Target: formate dehydrogenase from Gammaproteobacteria, possibly a single domain: MKVSESSVEHLVKMANQIVANVPAITPEARIENAAAHMKRFWTPVMTAKLKEHASHGAGELSPEAVRAVGLV

Starting nanobody, numbered sequentially along its chain: QVQLQESGGGLVQAGGSLRLSCAASGSILSDNIAGWYRQAPGKEREFVATIDPFGDTDYADSVKGRFTISRDNAKNTVYLQMNSLKPEDTAVYYCAVWNPLAPFGDDDDYYWGQGTQVTVSS

Folding the sequences together gives this model.
């Protein structure tokens, strides 16, 4: 299914924001907590779009966001 | 505080149609996910449909092709068009709204309506 560049761009920004702002003691906990947030609050369509994007090189996702998406 | 009010439920014969509405207080729908859930007596509440801020929808397998979720951001209202209704669709239907960026804060991450009864007779 084709994903519009506008919606994927917003999902990337949201994932980067979540990773940057989620409370955590360690970098590993930050990644896990960001993934848990997306699992809880994002729809399967949203997570699938971002996973598909990340599988093609992911562009502007931060390294921590790439790792978090991998756990979703 | 967000308040959600469902309407449009009722009695309908199998094969019939109903349209549920969920009116939200405030202008909250454009940035939020909205969804419909249902609970039949003696069963757990189950997912029916969601619509995300980008207009993409998701449905439970049991309702695909028969139900359509939509929203009107100007009216701050979410709809569920239910066609080809079956007795198995009998339940209380609940509207829910939440923010996909929801910060950790108050104990409510979701806003829920009070529910509207849908009864499908054979």
């Amino acid at each position: 299914m084709k994903v519009s560049e506008s919606s994927v761009e917003h999902l990337v920004k949201m994932a980067n924001q979540i990773v940057a702002n989620v409370p955590a003691i360690t970098p590993e906990a930050r990644i896990e907590n960001a993934a848990a947030h997306m699992k809880r609050f994002w729809t399967p369509v949203m997570t699938a779009k971002l996973k598909e994007h990340a599988s093609h090189g992911a562009g502007e996702l931060s390294p921590e966001a790439v790792r978090a998406v991998g756990l979703v | 505080q967000v308040q959600l009010q469902e309407s449009g439920g009722g009695l309908v014969q199998a094969g019939g149609s109903l349209r549920l509405s969920c009116a939200a207080s405030g202008s909250i729908l454009s940035d939020n996910i909205a969804g419909w859930y249902r609970q039949a007596p003696g069963k757990e509440r189950e997912f029916v449909a969601t619509i995300d801020p980008f207009g993409d929808t998701d449905y439970a397998d049991s309702v695909k092709g028969r139900f359509t979720i939509s929203r009107d951001n100007a009216k701050n209202t979410v709809y569920l068009q239910m066609n080809s209704l079956k007795p198995e669709d009998t339940a209380v239907y609940y509207c829910a709204v939440w923010n996909p960026l929801a910060p950790f804060g108050d104990d409510d991450d979701y806003y829920w309506g009070q529910g509207t009864q849908v009864t499908v007779s054979s």

All structures and outcomes here are computed predictions about the interface, not measurements.

## Mutant 1

The starting nanobody, our first parent sequence, has no reliable pose and so no assignable contacts. Do p.Asp56Lys in its CDR2 loop and p.Pro100Val and p.Leu101Tyr in CDR3 improve predicted binding?

Prediction: No, binding declines. The pose stays uncertain, so contacts cannot explain why.

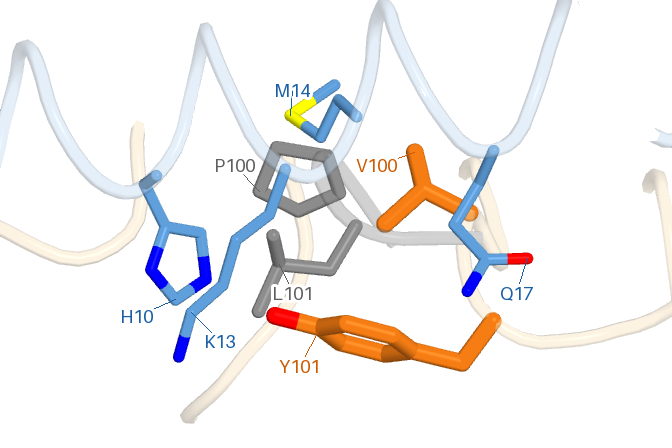
Changes p.Pro100Val and p.Leu101Tyr near target His10, Lys13, Met14 and Gln17, with the old binder overlaid on the new pose (old side chains gray, new orange, target blue). These views use one predicted model apiece and draw its polar contacts as dashes; the text counts only contacts that most of the models share.

## Mutant 2

Binder Pro100 has no dependable contacts. Is p.Pro100Ile alone favourable or unfavourable for predicted binding?

Prediction: Unfavourable. No clear pose emerges. Proline restricts the backbone, so replacing it may loosen CDR3.

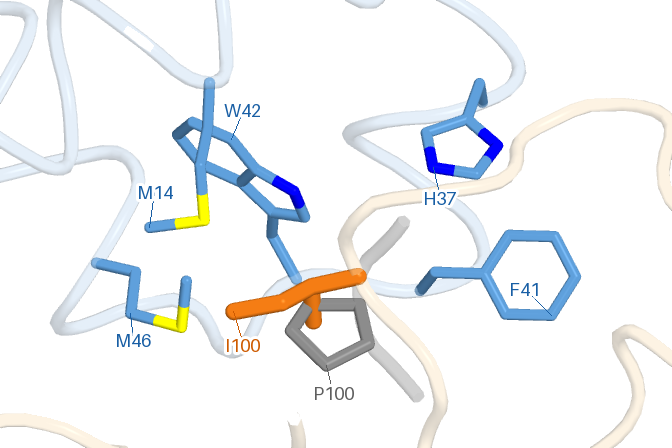
Change p.Pro100Ile near target Met14, His37, Phe41, Trp42 and Met46.

## Mutant 3

With the parent's contacts still undefined, is a mutant combining p.Asp52Val in CDR2 with p.Pro100Ile and p.Ala102Ser expected to bind more strongly or more weakly?

Prediction: More weakly, again without a settled pose. The added changes fail to rescue p.Pro100Ile.

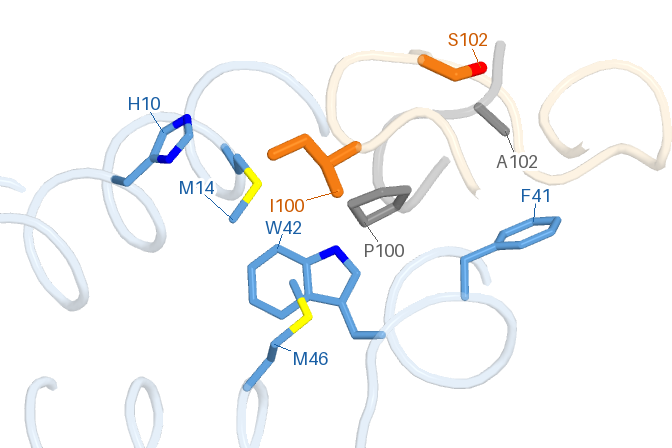
Changes p.Pro100Ile and p.Ala102Ser near target His10, Met14, Phe41, Trp42 and Met46.

## Mutant 4

Binder Asp58 (CDR2), Leu101 and Pro103 (CDR3) have no established partners. Are p.Asp58Tyr, p.Leu101Phe and p.Pro103Thr together predicted to be beneficial, detrimental or neutral?

Prediction: Highly beneficial, and a defined pose appears. Phe101 nestles against target His10, Leu11, Met14, Trp42 and Met46. Tyr58 rests on target Pro44 and Val45, while Thr103 grazes Asn21. Aromatic rings plausibly suit these largely hydrophobic surfaces, though no single change can take the credit. This mutant becomes the parent sequence.

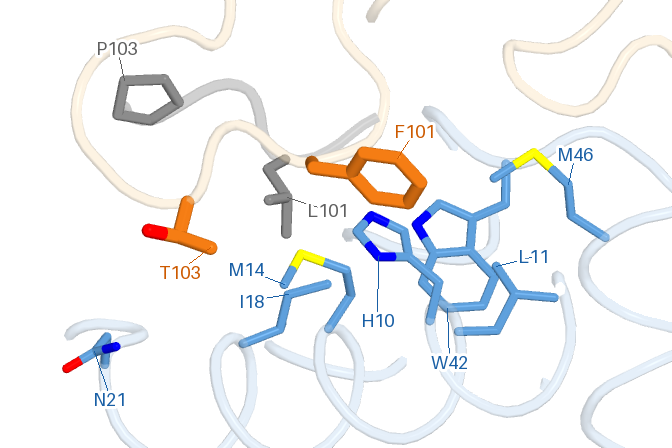
Changes p.Leu101Phe and p.Pro103Thr with target His10, Leu11, Met14, Ile18, Asn21, Trp42 and Met46.

## Mutant 5

Binder Asp56 lies against target Val45 and forms a salt bridge with Lys49. Does p.Asp56Glu strengthen or weaken the modelled complex?

Prediction: It weakens it greatly, and the pose becomes unreliable. The charge is unchanged, so glutamate's extra length and flexibility probably fit this spot poorly.

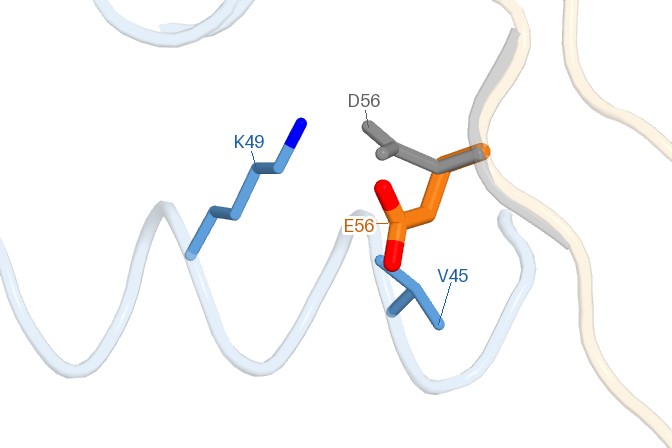
Change p.Asp56Glu, overlaid on the parent's pose, beside target Val45 and Lys49.

## Mutant 6

Binder Asp31, in CDR1, only brushes target Met1. Does p.Asp31Asn improve predicted binding over the parent sequence?

Prediction: No, binding declines sharply and no clear pose remains. Such a faint contact does not explain the loss, although the negative charge may matter indirectly.

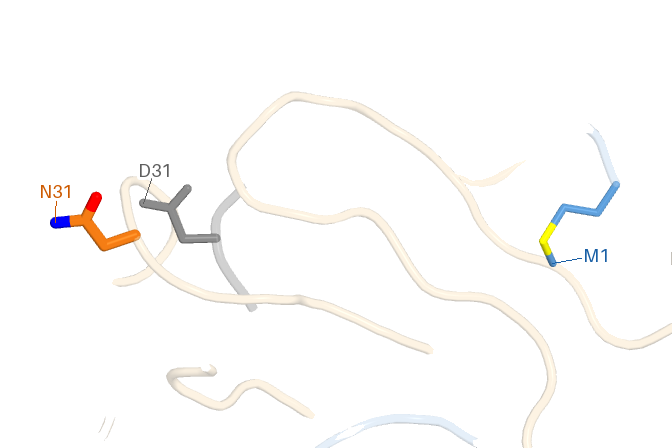
Change p.Asp31Asn near target Met1.

## Mutant 7

Binder Thr103 makes glancing contact with target Asn21. Is p.Thr103Ser expected to be favourable or unfavourable?

Prediction: Very unfavourable, with no dependable pose. Serine keeps the hydroxyl but lacks the methyl group, suggesting that branching or nonpolar bulk helps here.

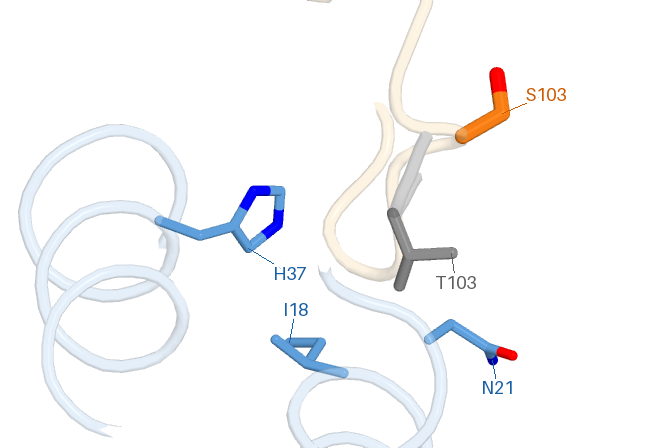
Change p.Thr103Ser near target Ile18, Asn21 and His37.

## Mutant 8

Binder Asp56 pairs with target Lys49, Tyr58 covers Pro44 and Val45, and Phe101 fills the patch around Met14 and Trp42. Do p.Asp56Glu, p.Tyr58Asp and p.Phe101Ile make a stronger or weaker predicted binder?

Prediction: Much weaker, and its placement is uncertain. Removing two rings may cost packing, but p.Asp56Glu already causes a large loss alone.

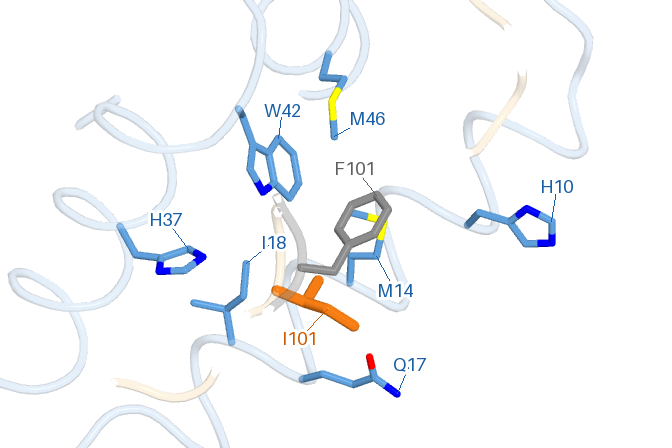
Change p.Phe101Ile near target His10, Met14, Ile18, Trp42 and Met46.

## Mutant 9

Binder Asp52 contacts target Met46, and Phe104 lies along Asn21, Val22 and Pro23. Binder Tyr110 touches target Phe41 and hydrogen-bonds to the Arg40 backbone. Which label is predicted for p.Asp52Asn, p.Phe104Tyr and p.Tyr110Phe together: beneficial, detrimental or neutral?

Prediction: Severely detrimental. The model no longer settles on a pose. The mutant loses a charge, gains one hydroxyl and loses another, and these effects cannot be separated.

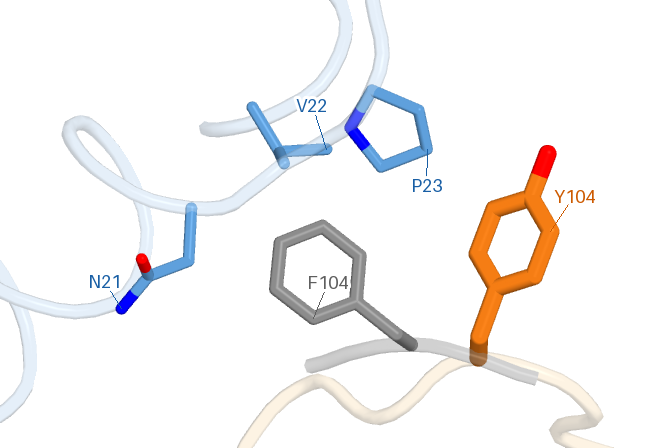
Change p.Phe104Tyr, overlaid on the parent's pose, beside target Asn21, Val22 and Pro23.

## Mutant 10

Binder Tyr58 sits on target Pro44 and Val45, while Ala102 and Thr103 skim His37 and Asn21, respectively. Do p.Tyr58Asp, p.Ala102Leu and p.Thr103Pro strengthen or weaken the modelled complex?

Prediction: They weaken it, though a pose survives. Asp58 keeps target Val45 but loses Pro44, Leu102 just reaches Gln17, and Pro103 has no consistent partner. Reduced packing is a plausible cause.

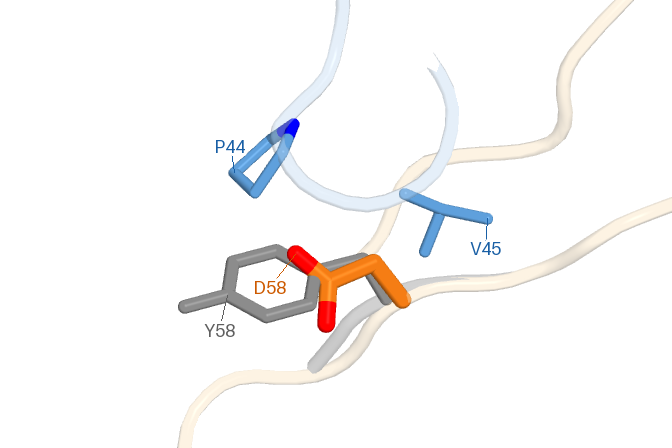
Change p.Tyr58Asp beside target Pro44 and Val45.

## Mutant 11

Binder Phe54, in CDR2, contacts target Met1, Ser7, His10 and Leu11. Binder Phe104 meets target Asn21 through Pro23, and Tyr110 meets Arg40 and Phe41. Do p.Phe54Ser, p.Phe104Leu and p.Tyr110Phe improve predicted binding?

Prediction: No, binding falls steeply and the pose is lost. Serine is probably too small to cover the surface under Phe54, but the other changes may contribute.

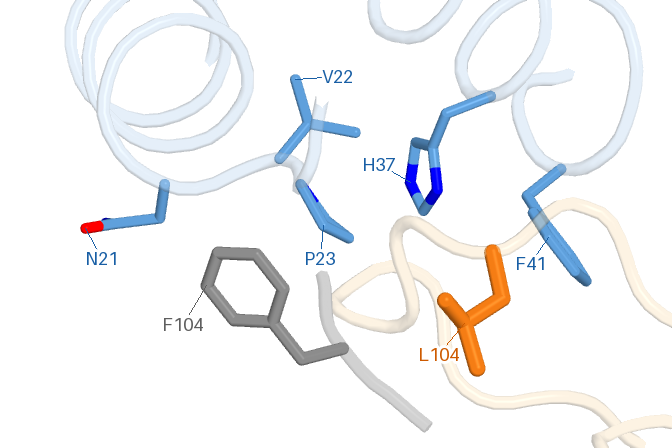
Change p.Phe104Leu, overlaid on the parent's pose, near target Asn21, Val22, Pro23, His37 and Phe41.

## Mutant 12

Binder Thr103 has only its light contact with target Asn21. Is p.Thr103Ile favourable or unfavourable for predicted binding?

Prediction: Favourable. Ile103 fits against target Ile18, Asn21, Val22 and His37, although binder Phe104 loses contact with Val22. Isoleucine keeps threonine's branching and adds nonpolar surface, probably filling space that threonine and serine leave open. This mutant becomes the parent sequence.

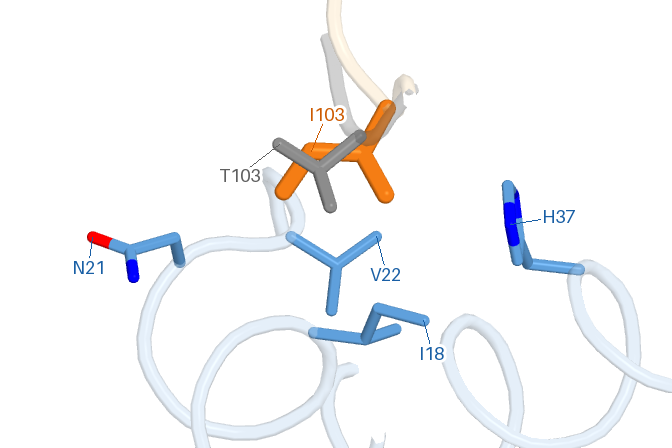
Change p.Thr103Ile with target Ile18, Asn21, Val22 and His37.

## Mutant 13

Binder Pro53, in CDR2, scarcely reaches target Met1. Is the p.Pro53Leu mutant a stronger or weaker predicted binder than the parent sequence?

Prediction: Far weaker, with no reliable pose. The contact hardly accounts for this; proline may instead shape the loop carrying binder Asp52 and Phe54.

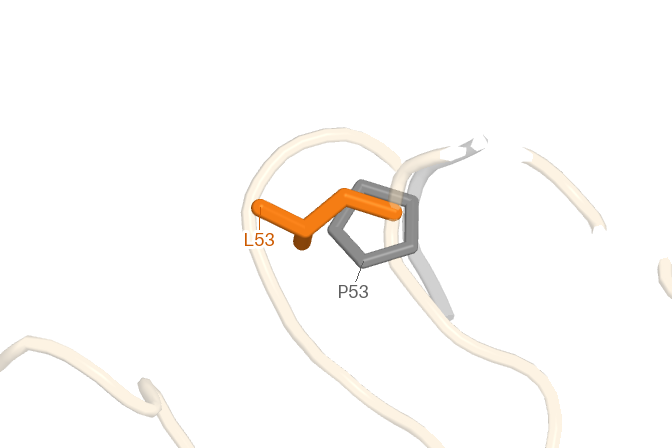
Change p.Pro53Leu, overlaid on the parent's pose, with no target residue close enough to draw.

## Mutant 14

Binder Ile33, in CDR1, contacts target Thr43 and Met46. Binder Phe104 now rests on target Asn21 and Pro23, and Tyr110 on Phe41. Are p.Ile33Val, p.Phe104Met and p.Tyr110Pro together predicted to be beneficial, detrimental or neutral?

Prediction: Beneficial. Val33 retains only target Thr43, Met104 and Pro110 make no lasting contact, and Ile103 loses target Val22. These losses do not explain the gain, which might reflect better-seated loops. All three changes enter the parent sequence.

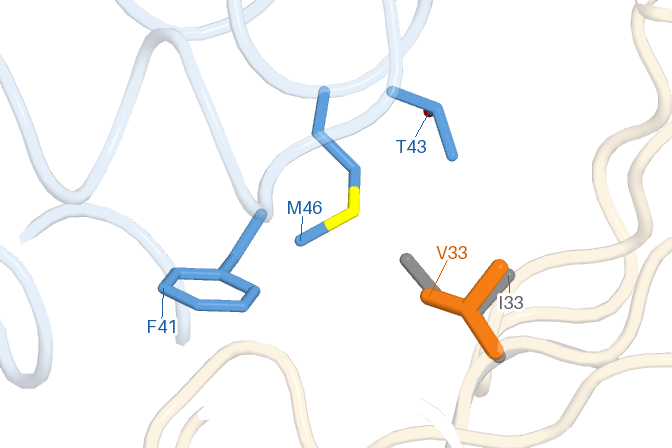
Change p.Ile33Val near target Phe41, Thr43 and Met46.

## Mutant 15

Binder Asp52 touches target Met46, Ala102 grazes His37, and Asp109 forms a salt bridge with Arg40. Do p.Asp52Met, p.Ala102Tyr and p.Asp109Arg strengthen or weaken the modelled complex?

Prediction: They weaken it severely, leaving the pose unresolved. Arg109 could repel target Arg40, and the other two larger side chains could crowd the interface, but none is tested alone.

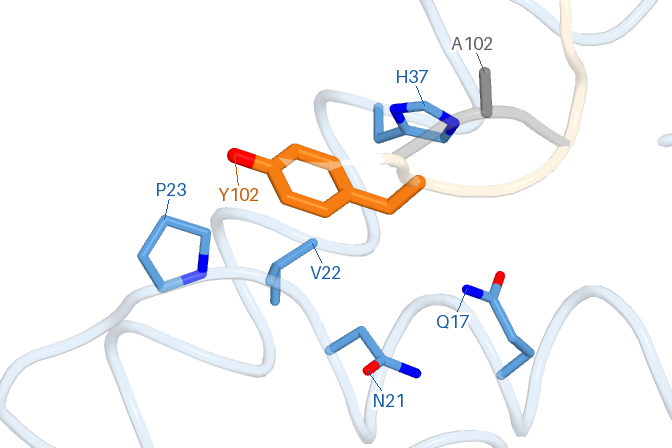
Change p.Ala102Tyr near target Gln17, Asn21, Val22, Pro23 and His37.

## Mutant 16

Binder Val33 contacts target Thr43, Ala102 brushes His37, and Ile103 sits against Ile18, Asn21 and His37. Do p.Val33Ile, p.Ala102Ile and p.Ile103Pro improve predicted binding?

Prediction: No, binding drops markedly, without a trustworthy pose. Proline probably cannot replace the packing of Ile103, though the other changes may share responsibility.

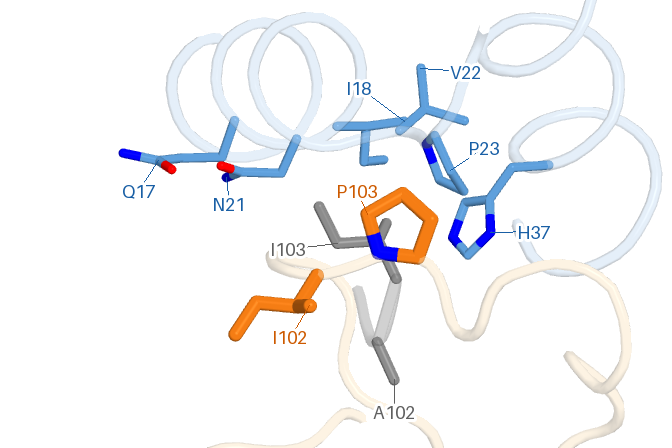
Changes p.Ala102Ile and p.Ile103Pro near target Gln17, Ile18, Asn21, Val22, Pro23 and His37.

## Mutant 17

Binder Asp107, in CDR3, has no persistent target contact. Is p.Asp107Gly expected to be favourable or unfavourable?

Prediction: Neither; it looks neutral. Gly107 also stays clear of the target, while binder Met104 picks up target Pro23. The aspartate seems dispensable, and the parent sequence is kept.

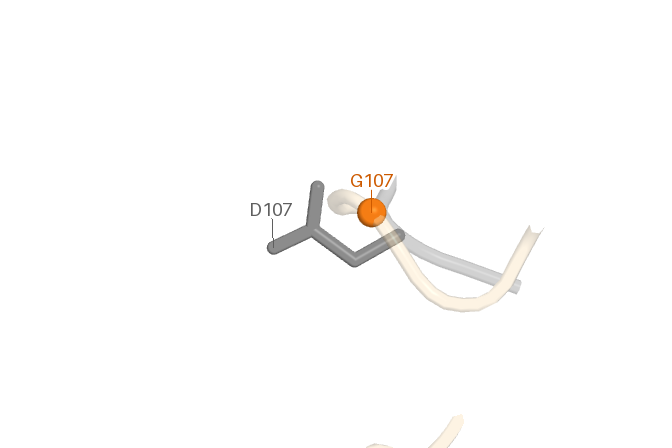
Change p.Asp107Gly, with no target residue close enough to draw.

## Mutant 18

Binder Thr57, in CDR2, lightly touches target Val45. Does p.Thr57Arg make a stronger or weaker predicted binder?

Prediction: Neither; it is about on par. Arg57 keeps the same marginal contact, so its long, charged side chain probably faces solvent. The parent sequence stays.

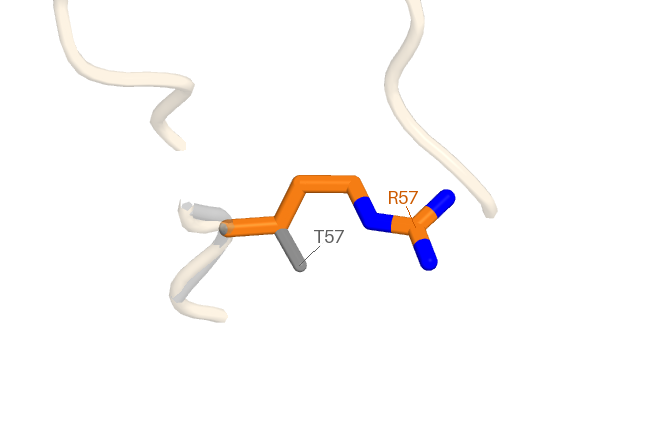
Change p.Thr57Arg, with no target residue close enough to draw.

## Mutant 19

Binder Phe54 lies on target Ser7, His10 and Leu11, Tyr58 on Pro44 and Val45, and Ile103 on Ile18, Asn21 and His37. Are p.Phe54Tyr, p.Tyr58Asp and p.Ile103Pro predicted to be beneficial, detrimental or neutral?

Prediction: Strongly detrimental, and no clear pose remains. Three packing sites change at once, probably reducing hydrophobic contact, so the hydroxyl added at position 54 cannot be singled out.

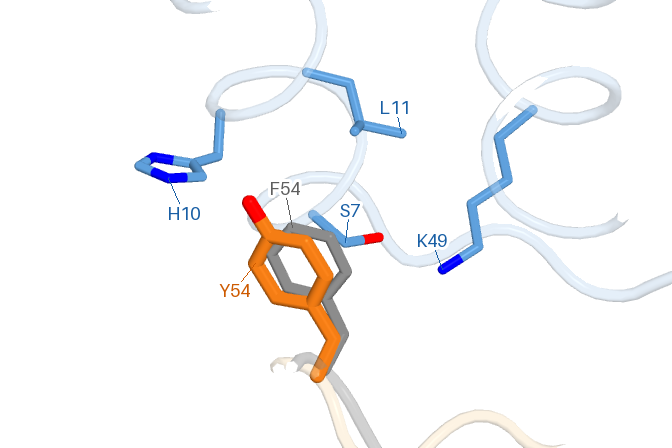
Change p.Phe54Tyr, overlaid on the parent's pose, near target Ser7, His10, Leu11 and Lys49.

## The resulting design

Mutant 14 is the best overall, with far better predicted binding than the start and a moderately confident interface. It carries p.Ile33Val, p.Asp58Tyr, p.Leu101Phe, p.Pro103Ile, p.Phe104Met and p.Tyr110Pro.

Final sequence: QVQLQESGGGLVQAGGSLRLSCAASGSILSDNVAGWYRQAPGKEREFVATIDPFGDTYYADSVKGRFTISRDNAKNTVYLQMNSLKPEDTAVYYCAVWNPFAIMGDDDDPYWGQGTQVTVSS

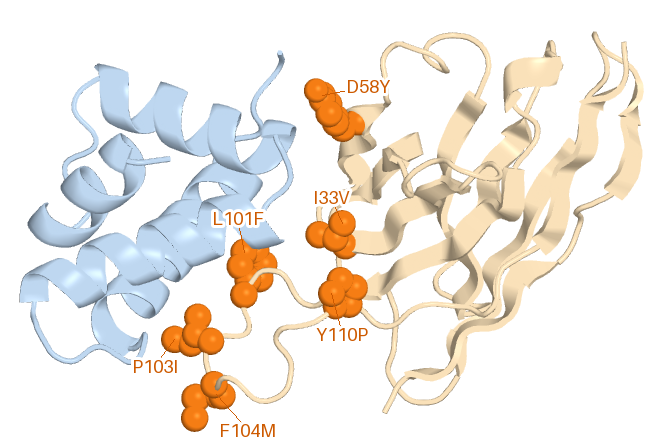
The final complex, with the target pale blue, the binder pale orange and side chains that differ from the start as orange spheres.

## What the target wants

The predictions favour hydrophobic packing on the target's helices. Binder Phe101 supplies a ring for the patch around target Leu11, Met14, Trp42 and Met46, and position 103 prefers a branched, nonpolar side chain beside Ile18, Asn21 and His37. Binder Phe54 covers target Ser7, His10 and Leu11, Tyr58 covers Pro44 and Val45, and Val33 meets Thr43. Of these, only position 103 is tested alone.

Polar contacts complete the modelled interface. Binder Asp56 and Asp109 pair with target Lys49 and Arg40. The binder's Pro100 backbone hydrogen-bonds to target His37 and Trp42, and Trp98 to the Phe41 backbone. Binder Asp108 and Asp52 rest against target Phe41 and Met46, respectively.

Binder positions 57 and 107 each tolerate the change tried, and aromatic rings at 104 and 110 appear unnecessary. The predictions argue against lengthening Asp56, shrinking residue 103, neutralising Asp31, or replacing Pro53 or Pro100.